A glutamate on a strand of the target, a transport-associated OB type 2 domain-containing protein, marks the site this nanobody covers. Arginines lie beside it, and farther along is a hydrophobic patch of leucines and prolines. All structures and binding effects described here come from computation, and none has been measured.

Target sequence: MFLPGERRGDELRTLLGAGTARAGDSGDGPVDVLLRPDDVTLAADGDTNAAVEWSRYEGGTRLYAARLDDGPLLKVRTNHETHLAPGERVSARITAGHPLAAFPRESA

Starting nanobody: QVQLQESGGGLVQAGGSLRLSCAASGSISTNNMMTWYRQAPGKQREWVATMIGSTTKNYASSVEGRFTLSRDNAKNTVYLQMNSLKPEDTAVYYCNLTTFLRNYWGQGTQVTVSS

Predicted starting complex, target first:
Amino acid sequence: MFLPGERRGDELRTLLGAGTARAGDSGDGPVDVLLRPDDVTLAADGDTNAAVEWSRYEGGTRLYAARLDDGPLLKVRTNHETHLAPGERVSARITAGHPLAAFPRESA
Amino acid sequence: QVQLQESGGGLVQAGGSLRLSCAASGSISTNNMMTWYRQAPGKQREWVATMIGSTTKNYASSVEGRFTLSRDNAKNTVYLQMNSLKPEDTAVYYCNLTTFLRNYWGQGTQVTVSS
Repeated sequence: MFLPGERRGDELRTLLGAGTARAGDSGDGPVDVLLRPDDVTLAADGDTNAAVEWSRYEGGTRLYAARLDDGPLLKVRTNHETHLAPGERVSARITAGHPLAAFPRESA
Repeated sequence: QVQLQESGGGLVQAGGSLRLSCAASGSISTNNMMTWYRQAPGKQREWVATMIGSTTKNYASSVEGRFTLSRDNAKNTVYLQMNSLKPEDTAVYYCNLTTFLRNYWGQGTQVTVSS
């Protein structure tokens, strides 16, 4: 999934929080950030920005689908110990422990 | 459909100040990024500054310390306060609004800084 963001040095800032930019992918300024389901965390507390629509068990992990407020359906992979009900309000935040790919939005 | 309108451009002496506005018409998600770009004649468009949501602000190194972003969410308007203007700041300034789903451009406003 691509998410609008901004790069400054090695830092990425997005509507889902901050992350680390992969070296050499772009210069400073507006970018599109590639997110995978493992790059995001859902929590039932904090400043919520999404609602759970469905989930399914997938062999030791659970895949959630959460609708971002005024946004797309976001898929998030969690461990099997996380239990969020359909309709539950959640906060979705970038929590990747690795650099993310970011592509310039306005490359020449 | 959302439309963006830039205003506040004009002619100013070097060292002077201008305040640009970017107003969005229509119903807009408060989860957005508002970005200023500028383009001088014969040059590529360059990033100037970005506001993510209501609090996160980033600036290109060429304008940091001189330009300041602010936002009025009730008016769906972002402001660019430009101080200590230089002839190099002469350009058409464009605003861009990016949401999770959509990307919108304004028509631009001319800023001219004379020496």

Numbering is sequential along each chain and follows no antibody scheme. At the start, binder T50 and N58 in CDR2 hydrogen-bond to that glutamate, target E6. Binder F100 and L101 in CDR3 cover the hydrophobic patch, while framework residues Y37 and W47 rest against target P30. Each design is built on the baseline, the best design so far, and compared with it.

## Design 1: T50->K/F100->Y

The binder bearing T50->K/F100->Y is predicted to stick to the target far worse than the baseline. Binder T50 had hydrogen-bonded to target E6, and F100 had nestled among target L3, L15, L16, L68, G71 and P72. The variant cannot be placed reliably on the target. Either the long, charged lysine or the added hydroxyl could be responsible, and neither mutation is kept.

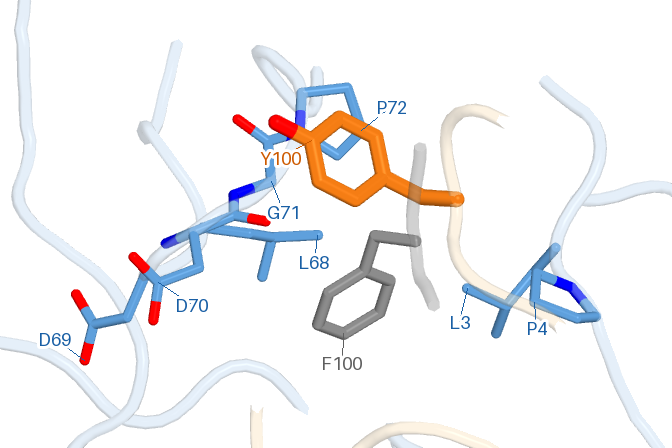
F100->Y, laid onto the earlier pose, with the old side chain gray, the new one orange and target residues including L3, L68 and P72 blue. Each close-up shows one of several predicted models, with close polar atoms joined by dashes; the text goes by what most predictions agree on, which may be fewer bonds.

## Design 2: N32->V/N58->H

For N32->V/N58->H, the model expects binding to hold. Binder position 32 in CDR1 only grazes target L15 with either side chain. In CDR2, H58 preserves the hydrogen bond to target E6 and adds contact with R13, so histidine appears to stand in for asparagine. The baseline stays.

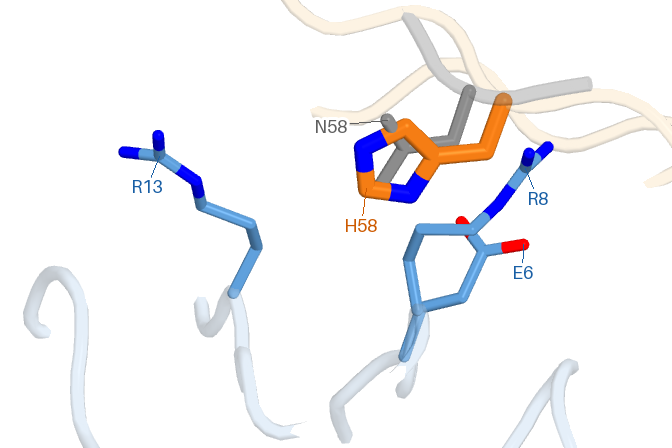
N58->H beside target E6, R8 and R13.

## Design 3: N58->Y

N58->Y — predicted call: no real difference. The tyrosine leaves target E6 and instead hydrogen-bonds to R13 and lies against it. Trading one polar partner for another seems to come out even, and the mutation is dropped.

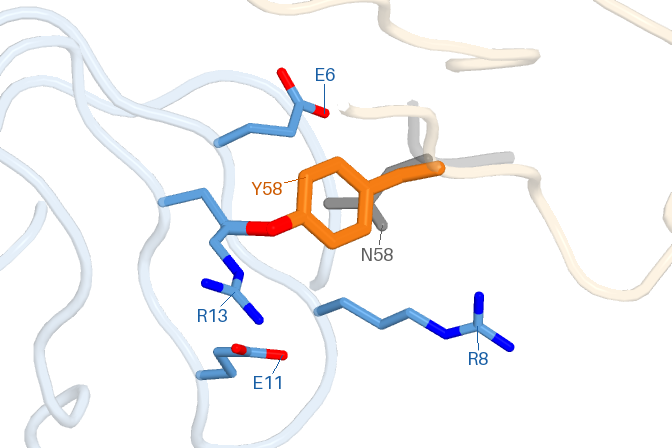
N58->Y with target E6, R8, E11 and R13.

## Design 4: T98->L

Should the binder carry T98->L, its affinity for the target is expected to fall. T98 in CDR3 rests on target P4, and leucine keeps that contact while also reaching target R105. These contacts alone do not explain the loss. The baseline keeps threonine.

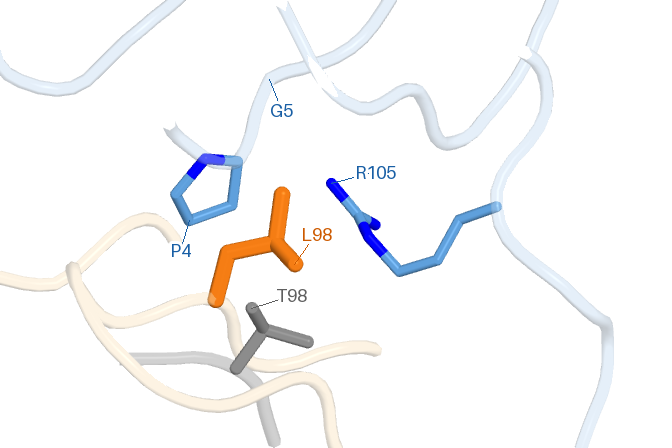
T98->L near target P4, G5 and R105.

## Design 5: T50->K

Under the T50->K variant, interaction with the target is predicted to be strongly disfavoured. Where threonine hydrogen-bonded to target E6, lysine again leaves no trustworthy model of the complex. Its charge complements glutamate, but it is probably too long for the space. T50->K is discarded; it suffices to explain design 1, leaving the effect of F100->Y unknown.

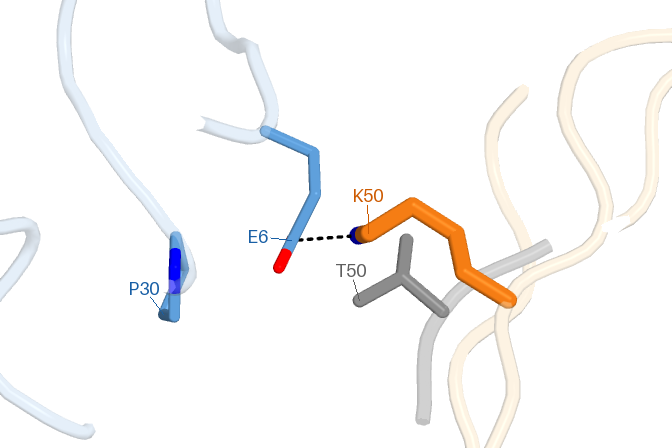
T50->K with target E6 and P30.

## Design 6: S29->V/T98->I

As a result of S29->V/T98->I, predicted affinity increases. Binder V29 in CDR1 touches target D70 as serine did, while I98 extends from target P4 to G5. Nearby, binder T35 gains a hydrogen bond to target E6, and binder M33 meets E6 and R13. Binder W47 and F100 lose contact with target E6 and L3, respectively.

Isoleucine retains threonine's beta branch and may fit this strand better than leucine, but neither mutation is tested alone. Both enter the baseline.

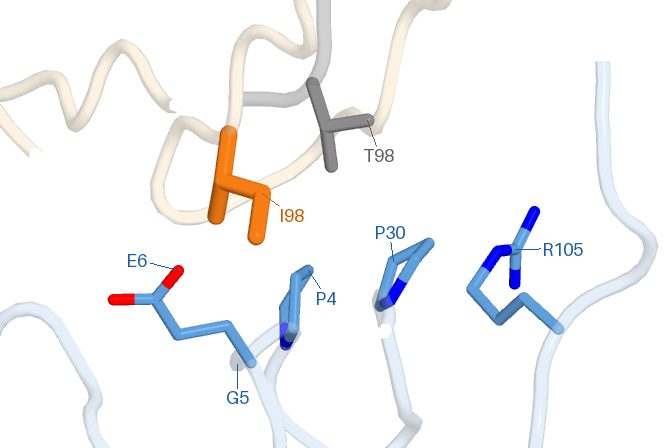
T98->I among target P4, G5, E6, P30 and R105.

## Design 7: L101->S

In the model, the binder bearing L101->S sticks far worse than the baseline. L101 in CDR3 covers target G71 and P72, whereas serine merely brushes D70. Binder Q44 and R45 also lose their contacts with target G27 and D28, although N58 gains a hydrogen bond to target R13. A small polar side chain probably leaves the proline surface uncovered, and leucine stays.

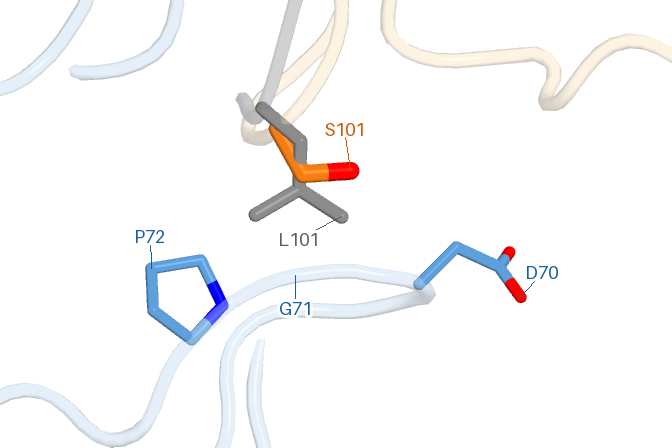
L101->S facing target D70, G71 and P72.

## Design 8: N58->E

For N58->E, the model expects binding to rise. In the current baseline, binder N58 hydrogen-bonds to target R8; glutamate forms salt bridges with both R8 and R13. Binder T35 adds contact with target E6, W47 hydrogen-bonds to it, and I98 reaches target P30. Since histidine and tyrosine brought no gain here earlier, negative charge is the likely advantage. E58 is carried forward.

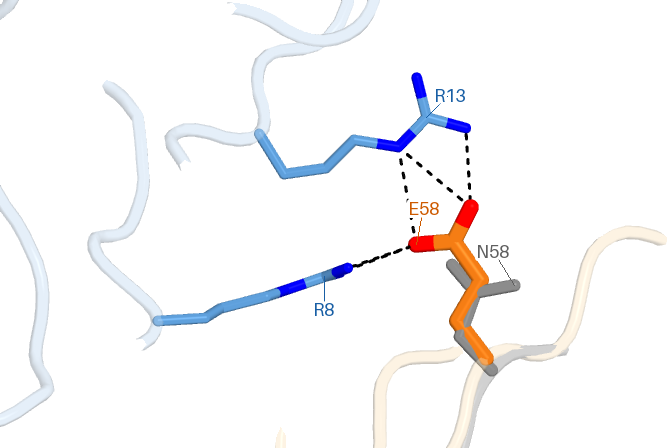
N58->E with target R8 and R13.

## Design 9: I52->H

I52->H — predicted call: far worse. I52 in CDR2 lies against target R13, while histidine contacts L15 instead. Binder W47 loses its hydrogen bond to target E6, and binder I98 and F100 part from target P30 and G71, respectively. A flat, polar ring may fit beside the arginine's hydrocarbon stem less well than an aliphatic group. The baseline is unchanged.

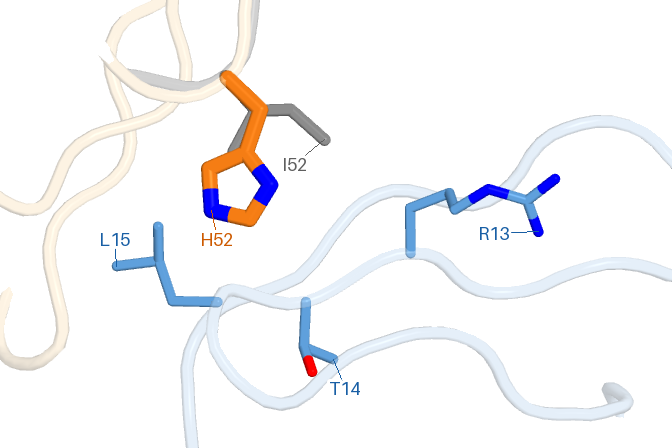
I52->H alongside target R13, T14 and L15.

## Design 10: R102->L

Should the binder carry R102->L, its computed affinity holds steady. R102 in CDR3 hardly reaches target P4, and leucine finds no lasting partner. Binder N31 gains hydrogen bonds to target D69 and D70, and binder W105 meets target S107, while L101 loses target G71. Position 102 seems peripheral, and the mutation is not kept.

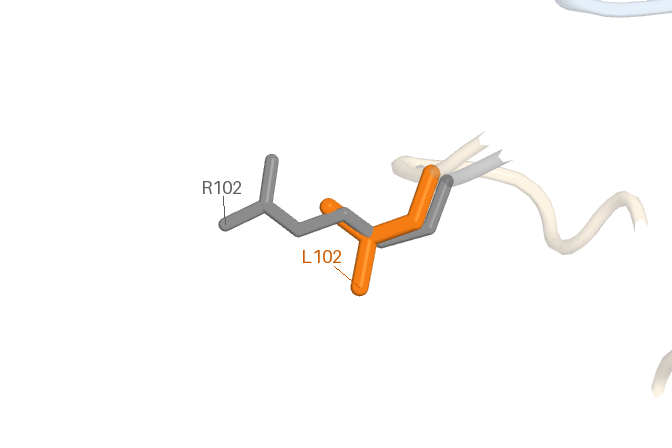
R102->L, with no target residue near enough to draw.

## Design 11: I52->H/N103->P

Under the I52->H/N103->P variant, the modelled interaction is strongly disfavoured. The binder shifts: H52 leaves target R13 and skims F2, while P103 in CDR3 meets target D70 instead of P30 and R105. Binder V29, Y37 and Q44 lose contacts too. I52->H alone already causes a large drop, so the proline's share is unclear. Neither mutation is retained.

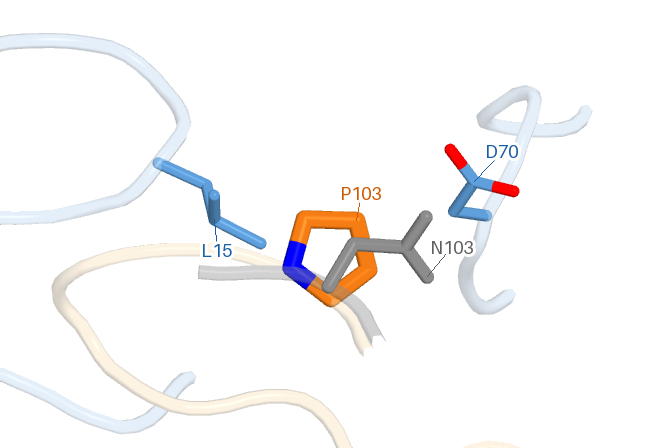
N103->P near target L15 and D70, with the old binder laid onto the new pose.

## Design 12: I52->H/R102->G

As a result of I52->H/R102->G, predicted affinity decreases sharply. The pose moves again, leaving binder H52 in faint contact with target F2, and G102 just reaching target L15 rather than P4. Binder T35 and W47 lose contacts with target E6, as does I98 with target P30. Histidine is again the likely cause, and the baseline stands.

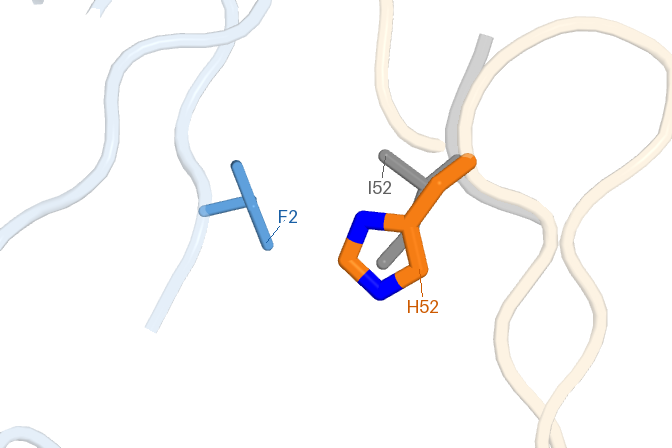
I52->H near target F2, with the old binder laid onto the new pose.

## Design 13: N31->Y

The binder bearing N31->Y is predicted to stick less well than the baseline. N31 in CDR1 lightly touches target L15, D69 and D70, and tyrosine settles against D69. The closer contact does not explain the decline, though a small polar group may suit this acidic loop better than a ring. Asparagine stays.

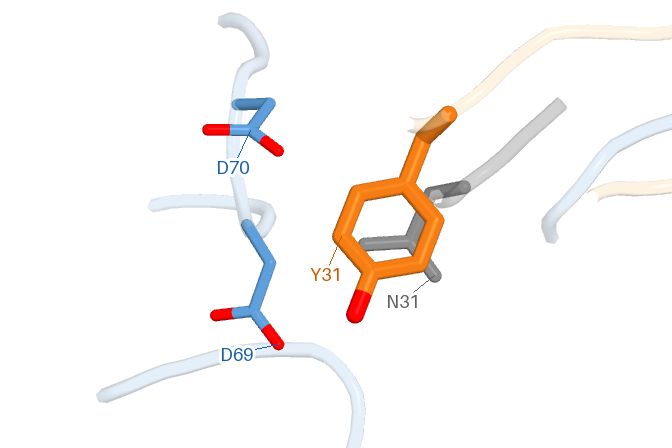
N31->Y next to target D69 and D70.

## Design 14: R102->G/N103->P

For R102->G/N103->P, the model expects binding to stay level. Binder G102 makes only glancing contacts. P103 keeps target P30 and R105, adds S107 and forms a backbone hydrogen bond with A108. Elsewhere, gains such as binder F100 reaching target L3 come with losses such as the bond from binder W47 to target E6. The pair is not adopted, but its tolerance further implicates H52 in designs 11 and 12.

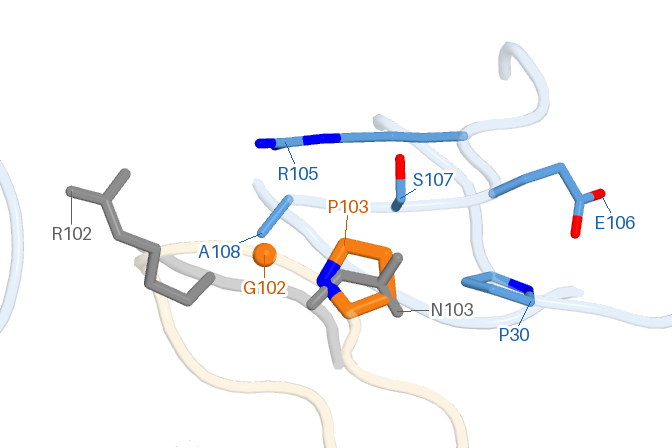
R102->G/N103->P with target P30 and R105 through A108.

## Design 15: I52->L

I52->L — predicted call: about the same. Leucine sits only loosely against target R13, T14 and L15, where isoleucine pressed on R13. Close contact with R13 therefore seems dispensable, which suggests that histidine's penalty comes from its shape or polarity. The baseline keeps I52.

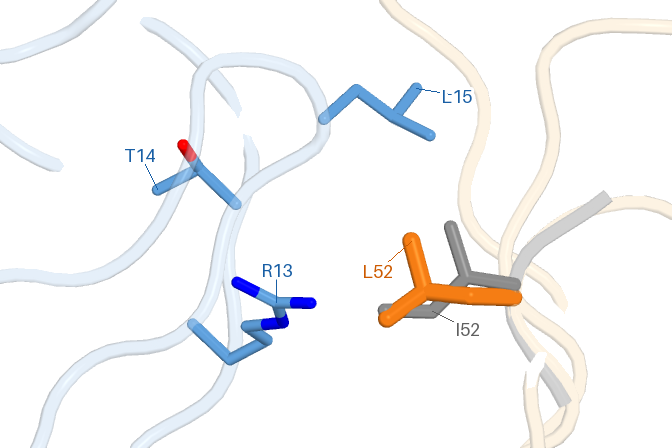
I52->L alongside target R13, T14 and L15.

## Design 16: I98->Y

Should the binder carry I98->Y, its affinity is expected to hold steady. Tyrosine keeps target G5 and P30 and exchanges P4 for E6. Binder M33 and W47 lose contacts with that glutamate, and F100 loses target G71. The position evidently accommodates a ring, so bulk alone cannot explain leucine's result in design 4. I98 remains.

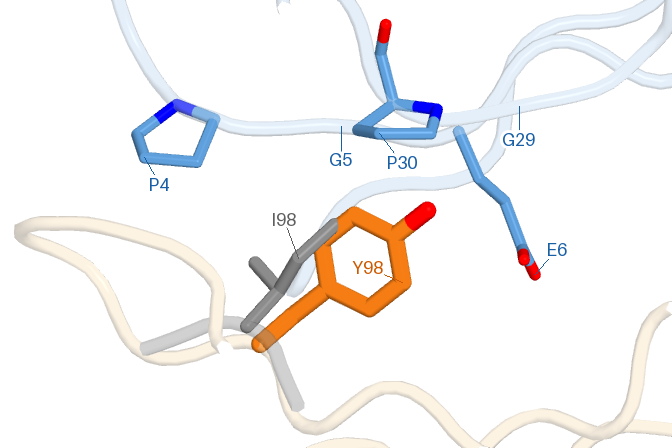
I98->Y among target P4, G5, E6, G29 and P30.

## Design 17: L101->F

Under the L101->F variant, interaction with the target is predicted to be favoured. Phenylalanine covers target G71 and P72, as leucine did. Binder N31 also gains hydrogen bonds to target D70, and F100 regains target L3. An aromatic face plausibly lies better on glycine and proline, which agrees with the loss predicted for serine. F101 joins the baseline.

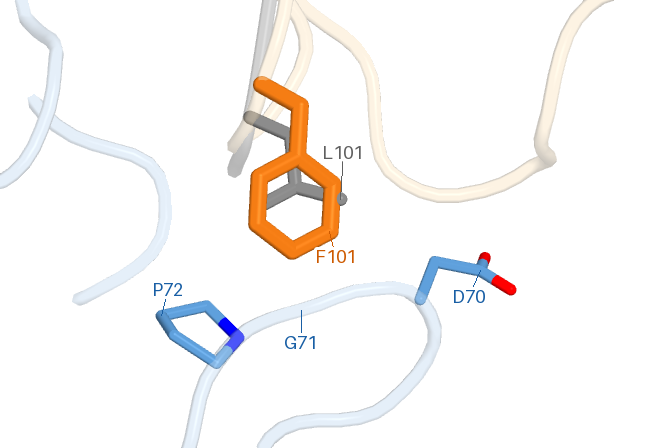
L101->F facing target D70, G71 and P72.

## Design 18: M33->I

As a result of M33->I, computed affinity decreases. M33 in CDR1 spans target E6, R13, T14 and L15, but isoleucine reaches only T14 and L15. Binder Y37 loses target P30, Q44 loses its bond to target D25, and N31 trades a bond to target D70 for one to D69. Methionine's length and flexibility probably let it bridge this surface, and it is retained.

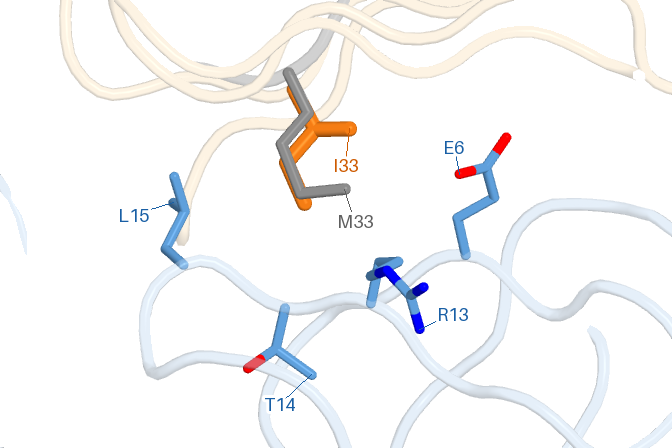
M33->I with target E6, R13, T14 and L15.

## The resulting nanobody

The best overall is design 17, which carries S29->V/N58->E/T98->I/L101->F. It is predicted to bind far better than the starting nanobody, and its interface is modelled with confidence.

Final sequence: QVQLQESGGGLVQAGGSLRLSCAASGSIVTNNMMTWYRQAPGKQREWVATMIGSTTKEYASSVEGRFTLSRDNAKNTVYLQMNSLKPEDTAVYYCNLITFFRNYWGQGTQVTVSS

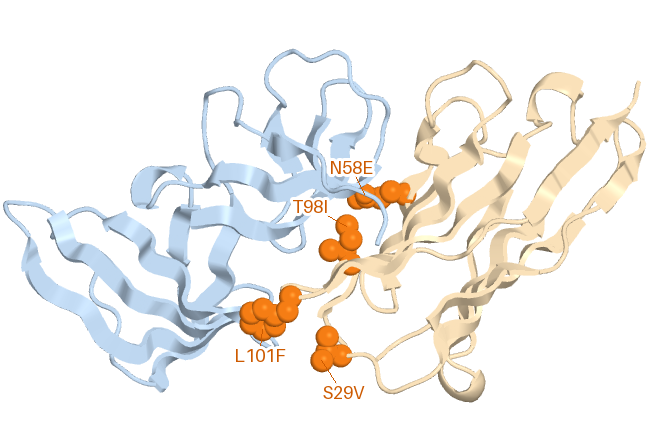
The final complex, with the target pale blue, the binder pale orange and side chains that differ from the start as orange spheres.

## What the target wants

The predictions favour compact hydrogen-bonding groups near target E6 and a negative charge beside target R8 and R13. Binder T35 and T50 bond to E6, joined by framework Y37 and W47, while E58 pairs with the arginines. A long, flexible M33 and an aliphatic residue at binder position 52, isoleucine or leucine, complete this region.

On the hydrophobic patch, they favour aromatic cover: binder F100 among target L3, P4, L15 and L68, and F101 over target G71 and P72. Isoleucine or tyrosine suits binder position 98, although isoleucine's gain is seen only together with V29. Framework Q44, R45 and W47 hold the target loop from D25 to D28, and binder positions 32, 102 and 103 appear tolerant of the substitutions tried.

The predictions argue most strongly against lysine at binder position 50, histidine at 52 and serine at 101, and also against tyrosine at 31, isoleucine at 33 and leucine at 98.